User: What surface does this minibinder cover on its target, the DUF1795 domain-containing protein from Acetobacteraceae?

Target sequence: MTYRIPGFSLDLPEGTQDHSVLAFTLTPDEGQVFSIVVTRSPLPDGSGLTDYVSEAITTRETNGEGYALSWKKPYLHEGVEGFITAGTLESADSRADERRLYLLAGKTVLVMAALAQGMFTQSQLDALNGFIKGFHPDKTGENV

Starting binder sequence: NYYNAIRHYFGEFPTKEEAKNVALLAIPYYRPRLGKGRKLVVRVYEEGGKWYVEVWEVDEDDED

Here is the predicted structure of the unmutated complex.
Amino acid sequence: MTYRIPGFSLDLPEGTQDHSVLAFTLTPDEGQVFSIVVTRSPLPDGSGLTDYVSEAITTRETNGEGYALSWKKPYLHEGVEGFITAGTLESADSRADERRLYLLAGKTVLVMAALAQGMFTQSQLDALNGFIKGFHPDKTGENV
Amino acid sequence: NYYNAIRHYFGEFPTKEEAKNVALLAIPYYRPRLGKGRKLVVRVYEEGGKWYVEVWEVDEDDED
Repeated sequence: MTYRIPGFSLDLPEGTQDHSVLAFTLTPDEGQVFSIVVTRSPLPDGSGLTDYVSEAITTRETNGEGYALSWKKPYLHEGVEGFITAGTLESADSRADERRLYLLAGKTVLVMAALAQGMFTQSQLDALNGFIKGFHPDKTGENV
Repeated sequence: NYYNAIRHYFGEFPTKEEAKNVALLAIPYYRPRLGKGRKLVVRVYEEGGKWYVEVWEVDEDDED
């Protein structure tokens, strides 16, 4: 498969697993910059996206990282099935607000995770929404 | 010292908070992929006025 990044492309051998992680810093119109990380994971055979997201939430709430789910809702993004979750990460000295968008493209779960210190401001949410609107999954229905 | 380490390097950031946040967002991706007897170690450090973050997979018995 061909993997494209700015300035070059890679012809990957068949069977290559893509473990890349993309990190971005977003600048809202006002206030603090915040981070987005994009990952991809295979959907386990026999599992659906709903089960994948539920298990991810359960694992995070029980693994000691201080995560608590605030809400989860279905999301349709350019014809691609998904979920958005909101949650918090708390420690003794800090609190962060998190959003995760899970999108199912073929057998691949794309995860777009955003984190802001304290709570997301509206300006930060506007920037996050702009990033999501600019994110275009493959519409042909081919595997990633 | 880590002899069986896998290091995930995320580049450089202008602030500590940006570097830390990238690690926090990435941990849920790496944690379920850990091999048995392994742990994640997050390293955030400053060098030359820039901030760096790494997520390391290491043996549970290794010292920091």

Expert: It covers a face built mostly from beta strands, with small and hydrophobic side chains such as Val21, Ala23, Val37, Ala113 and Leu115 alongside polar ones such as Thr25, Ser41 and Arg100. The 64-residue binder meets this face mainly through its first helix. All the structures and binding effects described here are predictions, and none has been measured.

User: Each step edits the template, meaning the best design so far. What does Gly48Asp do to the starting binder?

Expert: It ranks about the same, so the template stays. Binder position 48 lies in a loop, and neither glycine nor aspartate keeps up a contact with the target. The loop appears to tolerate the added charge and reduced flexibility.

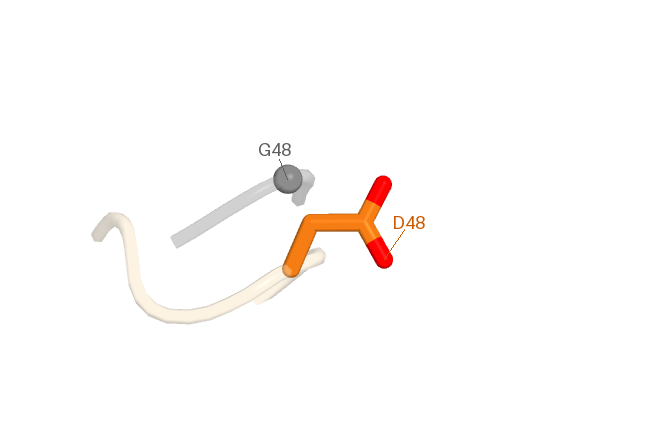
Gly48Asp is shown with the old side chain gray and the new one orange; target residues, blue in close-ups, are too distant to be drawn here. Each close-up shows one of several predicted models, with close polar atoms joined by dashes; a bond that most other predictions lack is treated as absent in the text.

User: What about Arg33Lys, in the binder's first helix?

Expert: The edit is predicted to be harmless, but it brings no gain and is not kept. Arg33 hydrogen-bonds to the target's Ser41, whereas lysine finds no lasting partner. That bond seems dispensable, at least when the replacement is also long and positively charged.

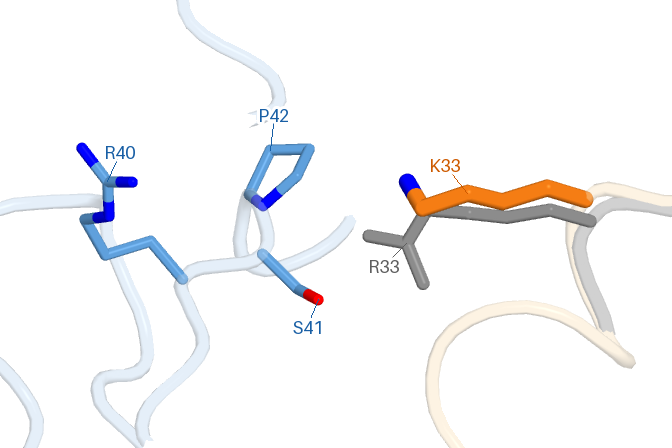
Arg33Lys is shown with the target's Arg40, Ser41 and Pro42.

User: How does Ala26Ile fare in the same helix?

Expert: It gives a better predicted binder, which becomes the template. Alanine only grazes the target's Val37, while isoleucine rests against it, plausibly filling spare room with a matching hydrophobic surface. Elsewhere, binder Val22 also reaches Val37, binder Glu17 meets the target's Gln117, and binder Arg33 adds a hydrogen bond to the backbone of the target's Arg40. Some of the benefit may therefore come from better seating of the whole helix.

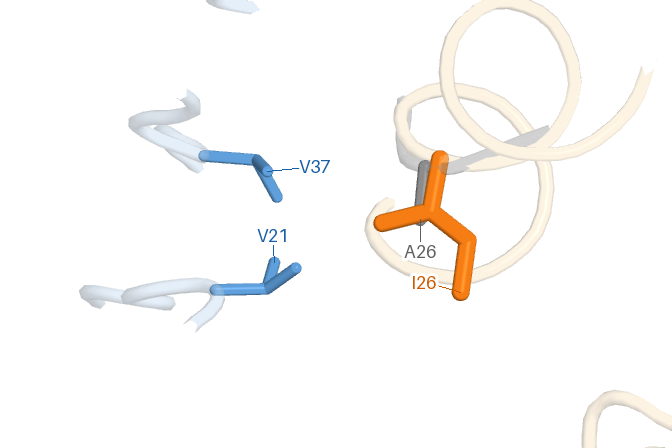
Ala26Ile is shown with the target's Val21 and Val37.

User: And Val22Tyr, one helical turn away?

Expert: This design ranks lower, and valine stays. Both side chains lie against the target's Ala23 and Val37, so the ring gains no new partner, although binder Ile27 picks up a contact with the target's Glu65. The contacts alone do not explain the drop. One possibility is that tyrosine is too bulky where the helix runs close to the strands.

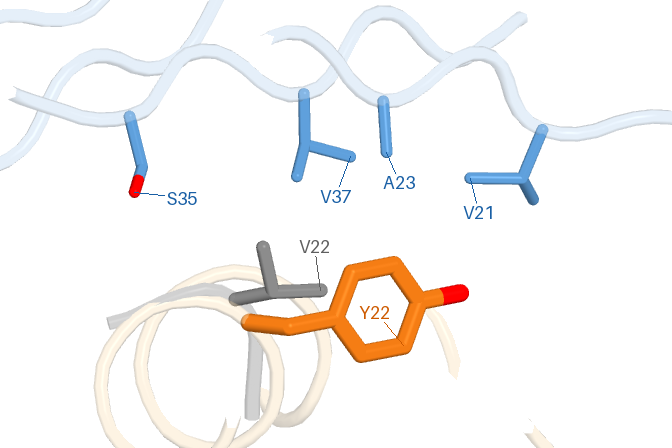
Val22Tyr is shown with the target's Val21, Ala23, Ser35 and Val37.

User: What happens with Tyr29Ser?

Expert: It is computed to be unfavorable and is dropped. From the binder helix, Tyr29 covers the target's Val21 and Thr39. Serine still touches Thr39 and even hydrogen-bonds to it, but no longer reaches Val21. Binder Val22 also loses the target's Ala23, and binder Arg33 trades its hydrogen bonds for a contact with the target's His19. A small polar group apparently cannot replace the broad surface of the ring.

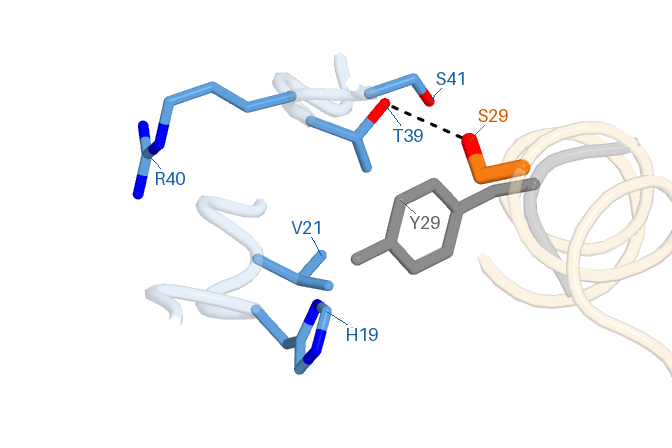
Tyr29Ser is shown with the target's His19, Val21, Thr39, Arg40 and Ser41.

User: What does the neighboring edit Tyr30Asp do?

Expert: The result is expected to be a far weaker binder, so the template keeps tyrosine. Tyr30 only brushes the target's Val21, and aspartate holds no target contact, while binder Ile26 now meets Val21. The penalty is much greater than so light a contact suggests. Either the new charge or the missing ring could be responsible.

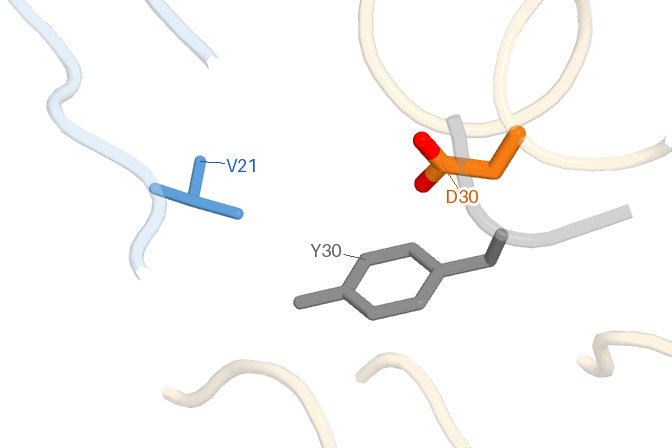
Tyr30Asp is shown with the target's Val21.

User: And Tyr30Leu at that position?

Expert: It also ranks far lower and is discarded. Leucine likewise fails to engage the target, and binder Ile26 shifts from the target's Val37 to Val21. Since leucine is neutral and hydrophobic, charge cannot account for both results. The likelier inference is that tyrosine itself matters, perhaps by supporting the binder's fold or positioning its neighbors on the helix.

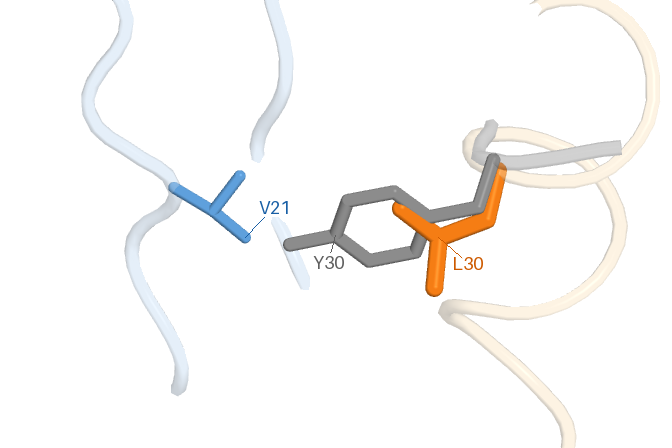
Tyr30Leu is shown with the target's Val21.

User: How does Leu25Glu turn out?

Expert: It is predicted to be very harmful, and leucine is retained. Leu25 sits at the center of the interface, against the target's Ser35, Ile36, Val37, Glu98, Ala113, Ala114 and Leu115, with a backbone hydrogen bond to the target's Arg100. With glutamate, the binder cannot be placed reliably, so there are no new contacts to describe. Burying a carboxylate in this largely nonpolar patch, near the acidic Glu98, would probably strip away its water with little compensation.

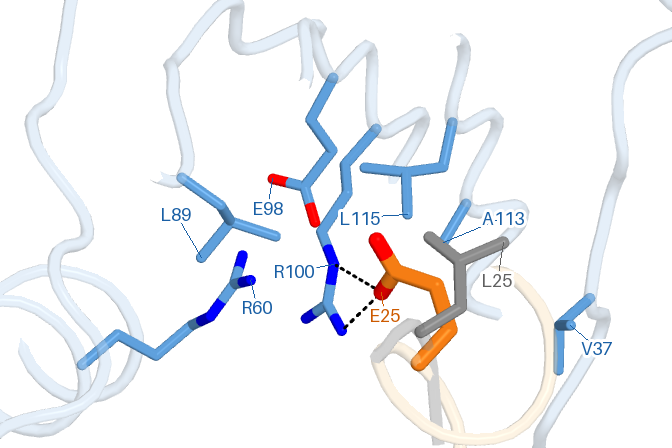
Leu25Glu is shown with the target's Val37, Arg60, Leu89, Glu98, Arg100, Ala113 and Leu115.

User: What about His8Leu, in the binder's first strand?

Expert: This edit is computed to be favorable and joins Ala26Ile in the template. Neither histidine nor leucine stays in contact with the target, so the interface offers no explanation. Leucine may suit the binder's own fold better, but that is conjecture.

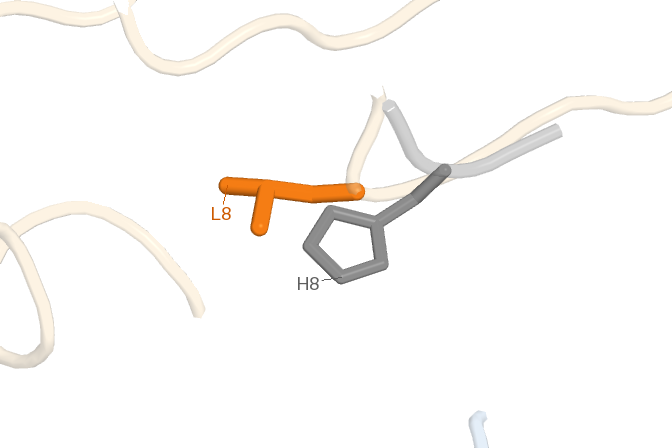
His8Leu is shown with no target residue near enough to draw.

User: What does Arg33His do?

Expert: It makes a poorer predicted binder, so arginine remains. Arg33 hydrogen-bonds to the target's Ser41 and the backbone of Arg40, whereas histidine only skims Ser41. Binder Phe13 gains a contact with the target's Ala23, and binder Asn21 loses one with the target's Ser35. Lysine gives up hydrogen bonding without a penalty in the earlier step, so histidine's shorter reach or mostly neutral state is the more plausible cause.

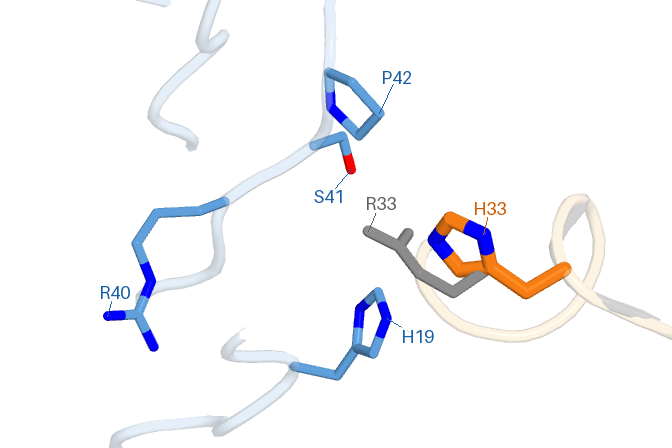
Arg33His is shown with the target's His19, Arg40, Ser41 and Pro42.

User: And Arg43Lys, in the binder's second strand?

Expert: The ranking hardly moves, and the edit is not adopted. Neither residue has a regular partner on the target, and the swap preserves the positive charge.

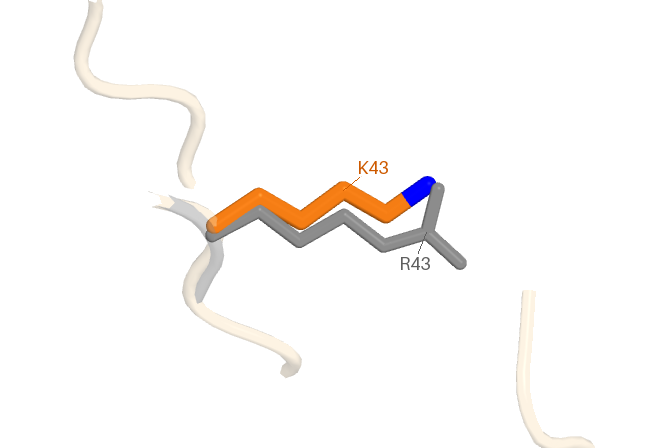
Arg43Lys is shown with no target residue in drawing range.

User: How does Glu17Val fare, early in the binder helix?

Expert: It is predicted to be helpful and is carried forward with Ala26Ile and His8Leu. Glutamate lies against the target's Gln117, while valine makes only glancing contact with Gln32 and Gln117. Closer contact therefore does not explain the gain. Removing a charge from the rim of the interface, next to the binder's acidic Glu18, might contribute.

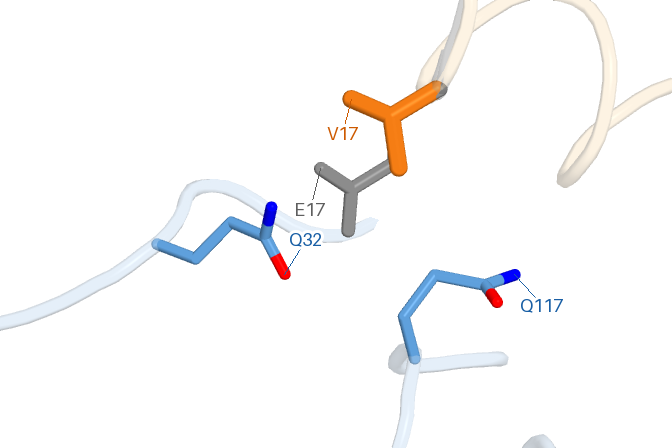
Glu17Val is shown with the target's Gln32 and Gln117.

User: What comes of Glu12Pro?

Expert: The design ranks far lower, and glutamate stays. Neither residue engages the target from this spot in the binder's first strand. Binder Phe10 replaces Tyr9 against the target's Val21, and binder Lys20 gains a hydrogen bond to the target's Ser94. Proline lacks a backbone amide hydrogen and restricts backbone geometry, so it may distort the strand and disturb the interface indirectly.

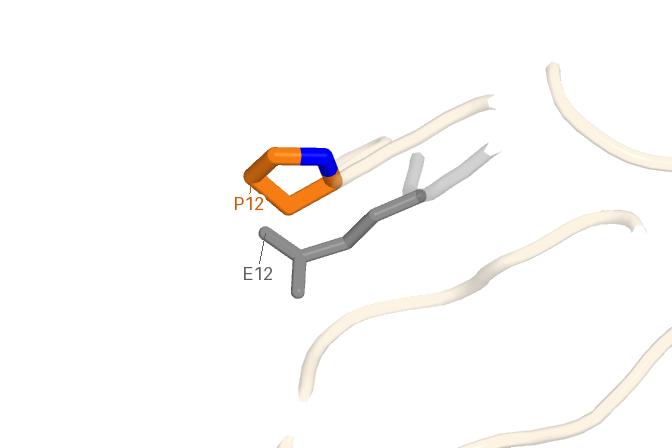
Glu12Pro is shown with no target residue close enough to appear.

User: What does Arg33Lys do on the present template?

Expert: Once again it is computed to be neutral, and the template is unchanged. Arginine's hydrogen bonds to the target's Arg40 backbone and Ser41 give way to a faint contact with Ser41, while binder Lys20 bonds to the target's Ser94. This supports the idea that length or charge matters more here than those particular bonds.

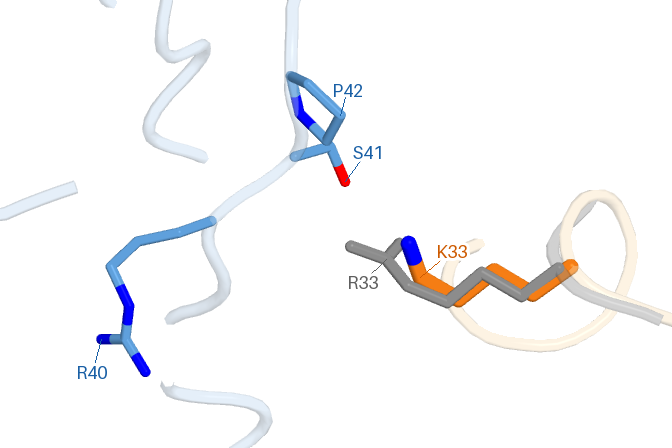
Arg33Lys is shown beside the target's Arg40, Ser41 and Pro42.

User: What about Val41Ile?

Expert: Predicted binding is about the same, so valine stays. Both residues are hydrophobic and beta-branched, which suits the binder's second strand, and neither makes a persistent target contact.

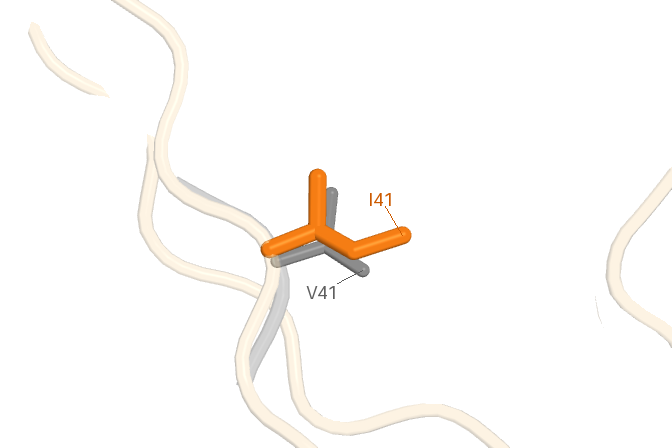
Val41Ile is shown with no target residue near enough to draw.

User: And Phe10Leu, in the first strand?

Expert: It is predicted to be harmless, though it is not taken up. Phe10 lies against the target's Val21 in the starting design, but has no stable target contact in this template, and neither does leucine. The ring appears unnecessary in this setting.

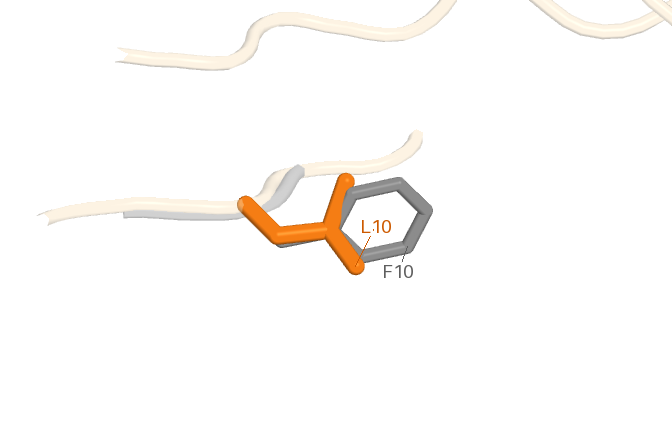
Phe10Leu is shown with no target residue in drawing range.

User: How does Arg43Lys behave now that the template carries Val17?

Expert: It again ranks level with the template and is left out. As before, neither arginine nor lysine holds on to the target from this strand.

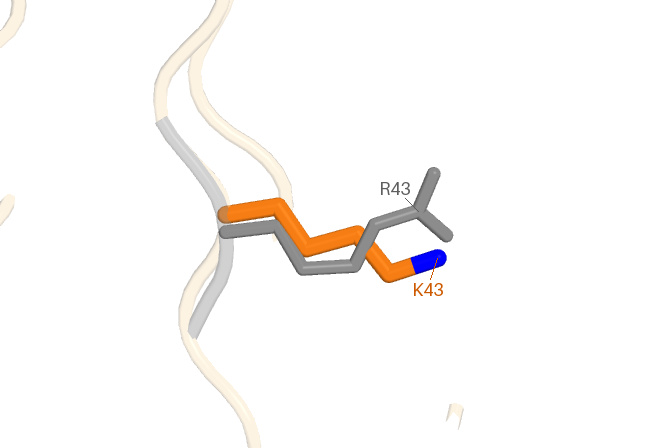
Arg43Lys is shown with no target residue close enough to appear.

User: What does Glu47Gln do?

Expert: Binding is expected to be essentially unchanged, so glutamate remains. Neither side chain has a lasting target contact from this part of the binder's second strand, and the negative charge seems to matter little.

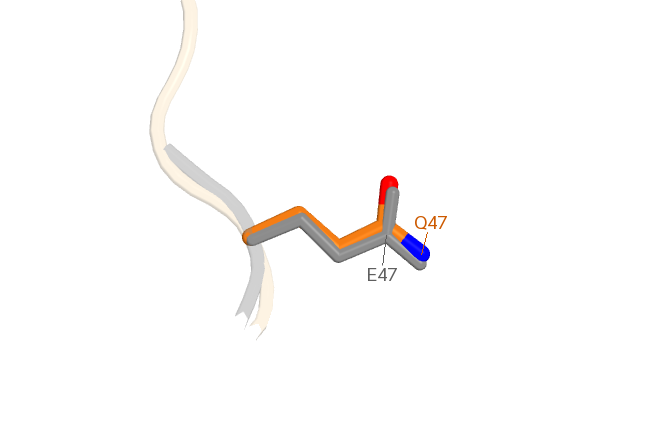
Glu47Gln is shown with no target residue near enough to draw.

User: Which design is best overall?

Expert: The one combining His8Leu, Glu17Val and Ala26Ile. It ranks far higher than the start, and its interface is predicted with confidence.

Final binder sequence: NYYNAIRLYFGEFPTKVEAKNVALLIIPYYRPRLGKGRKLVVRVYEEGGKWYVEVWEVDEDDED

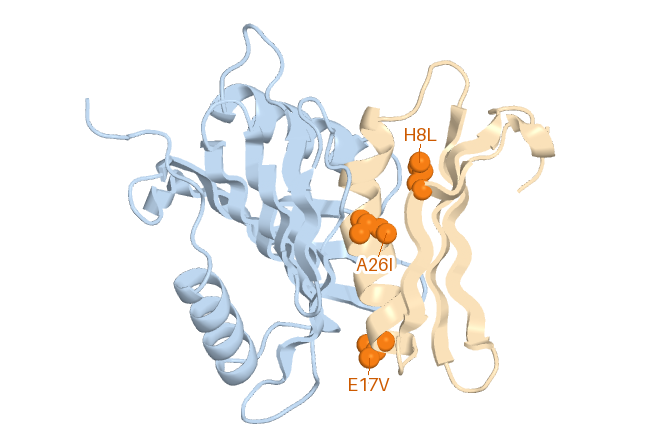
The final complex is shown with the target pale blue, the binder pale orange, and the side chains changed by His8Leu, Glu17Val and Ala26Ile as orange spheres.

User: What does this target want from a binder?

Expert: The predictions favor a helix that lays a closely fitted hydrophobic face across the target's strands. At its center, binder Leu25 covers the patch around the target's Val37, Ala113 and Leu115, with binder Leu24 also against Leu115. Size matters near Val37: isoleucine is preferred to alanine at binder position 26, but valine to tyrosine at 22. Tyrosine is favored at 29, where it spans the target's Val21 and Thr39, and at 30, despite little direct contact.

Polar contacts surround this core in the final model. Binder Glu18 hydrogen-bonds to the target's Thr25, binder Asn21 to the target's Ser35 and Gln117, and binder Arg31 forms a salt bridge with the target's Glu65, although no step tests these. Binder position 33 does about equally well with arginine or lysine. Leucine at 8 and valine at 17 are favored for reasons the contacts leave open.

The predictions argue most strongly against glutamate at binder position 25, aspartate or leucine at 30, and proline in the strand at 12. They also disfavor a bulky ring at 22, serine at 29 and histidine at 33.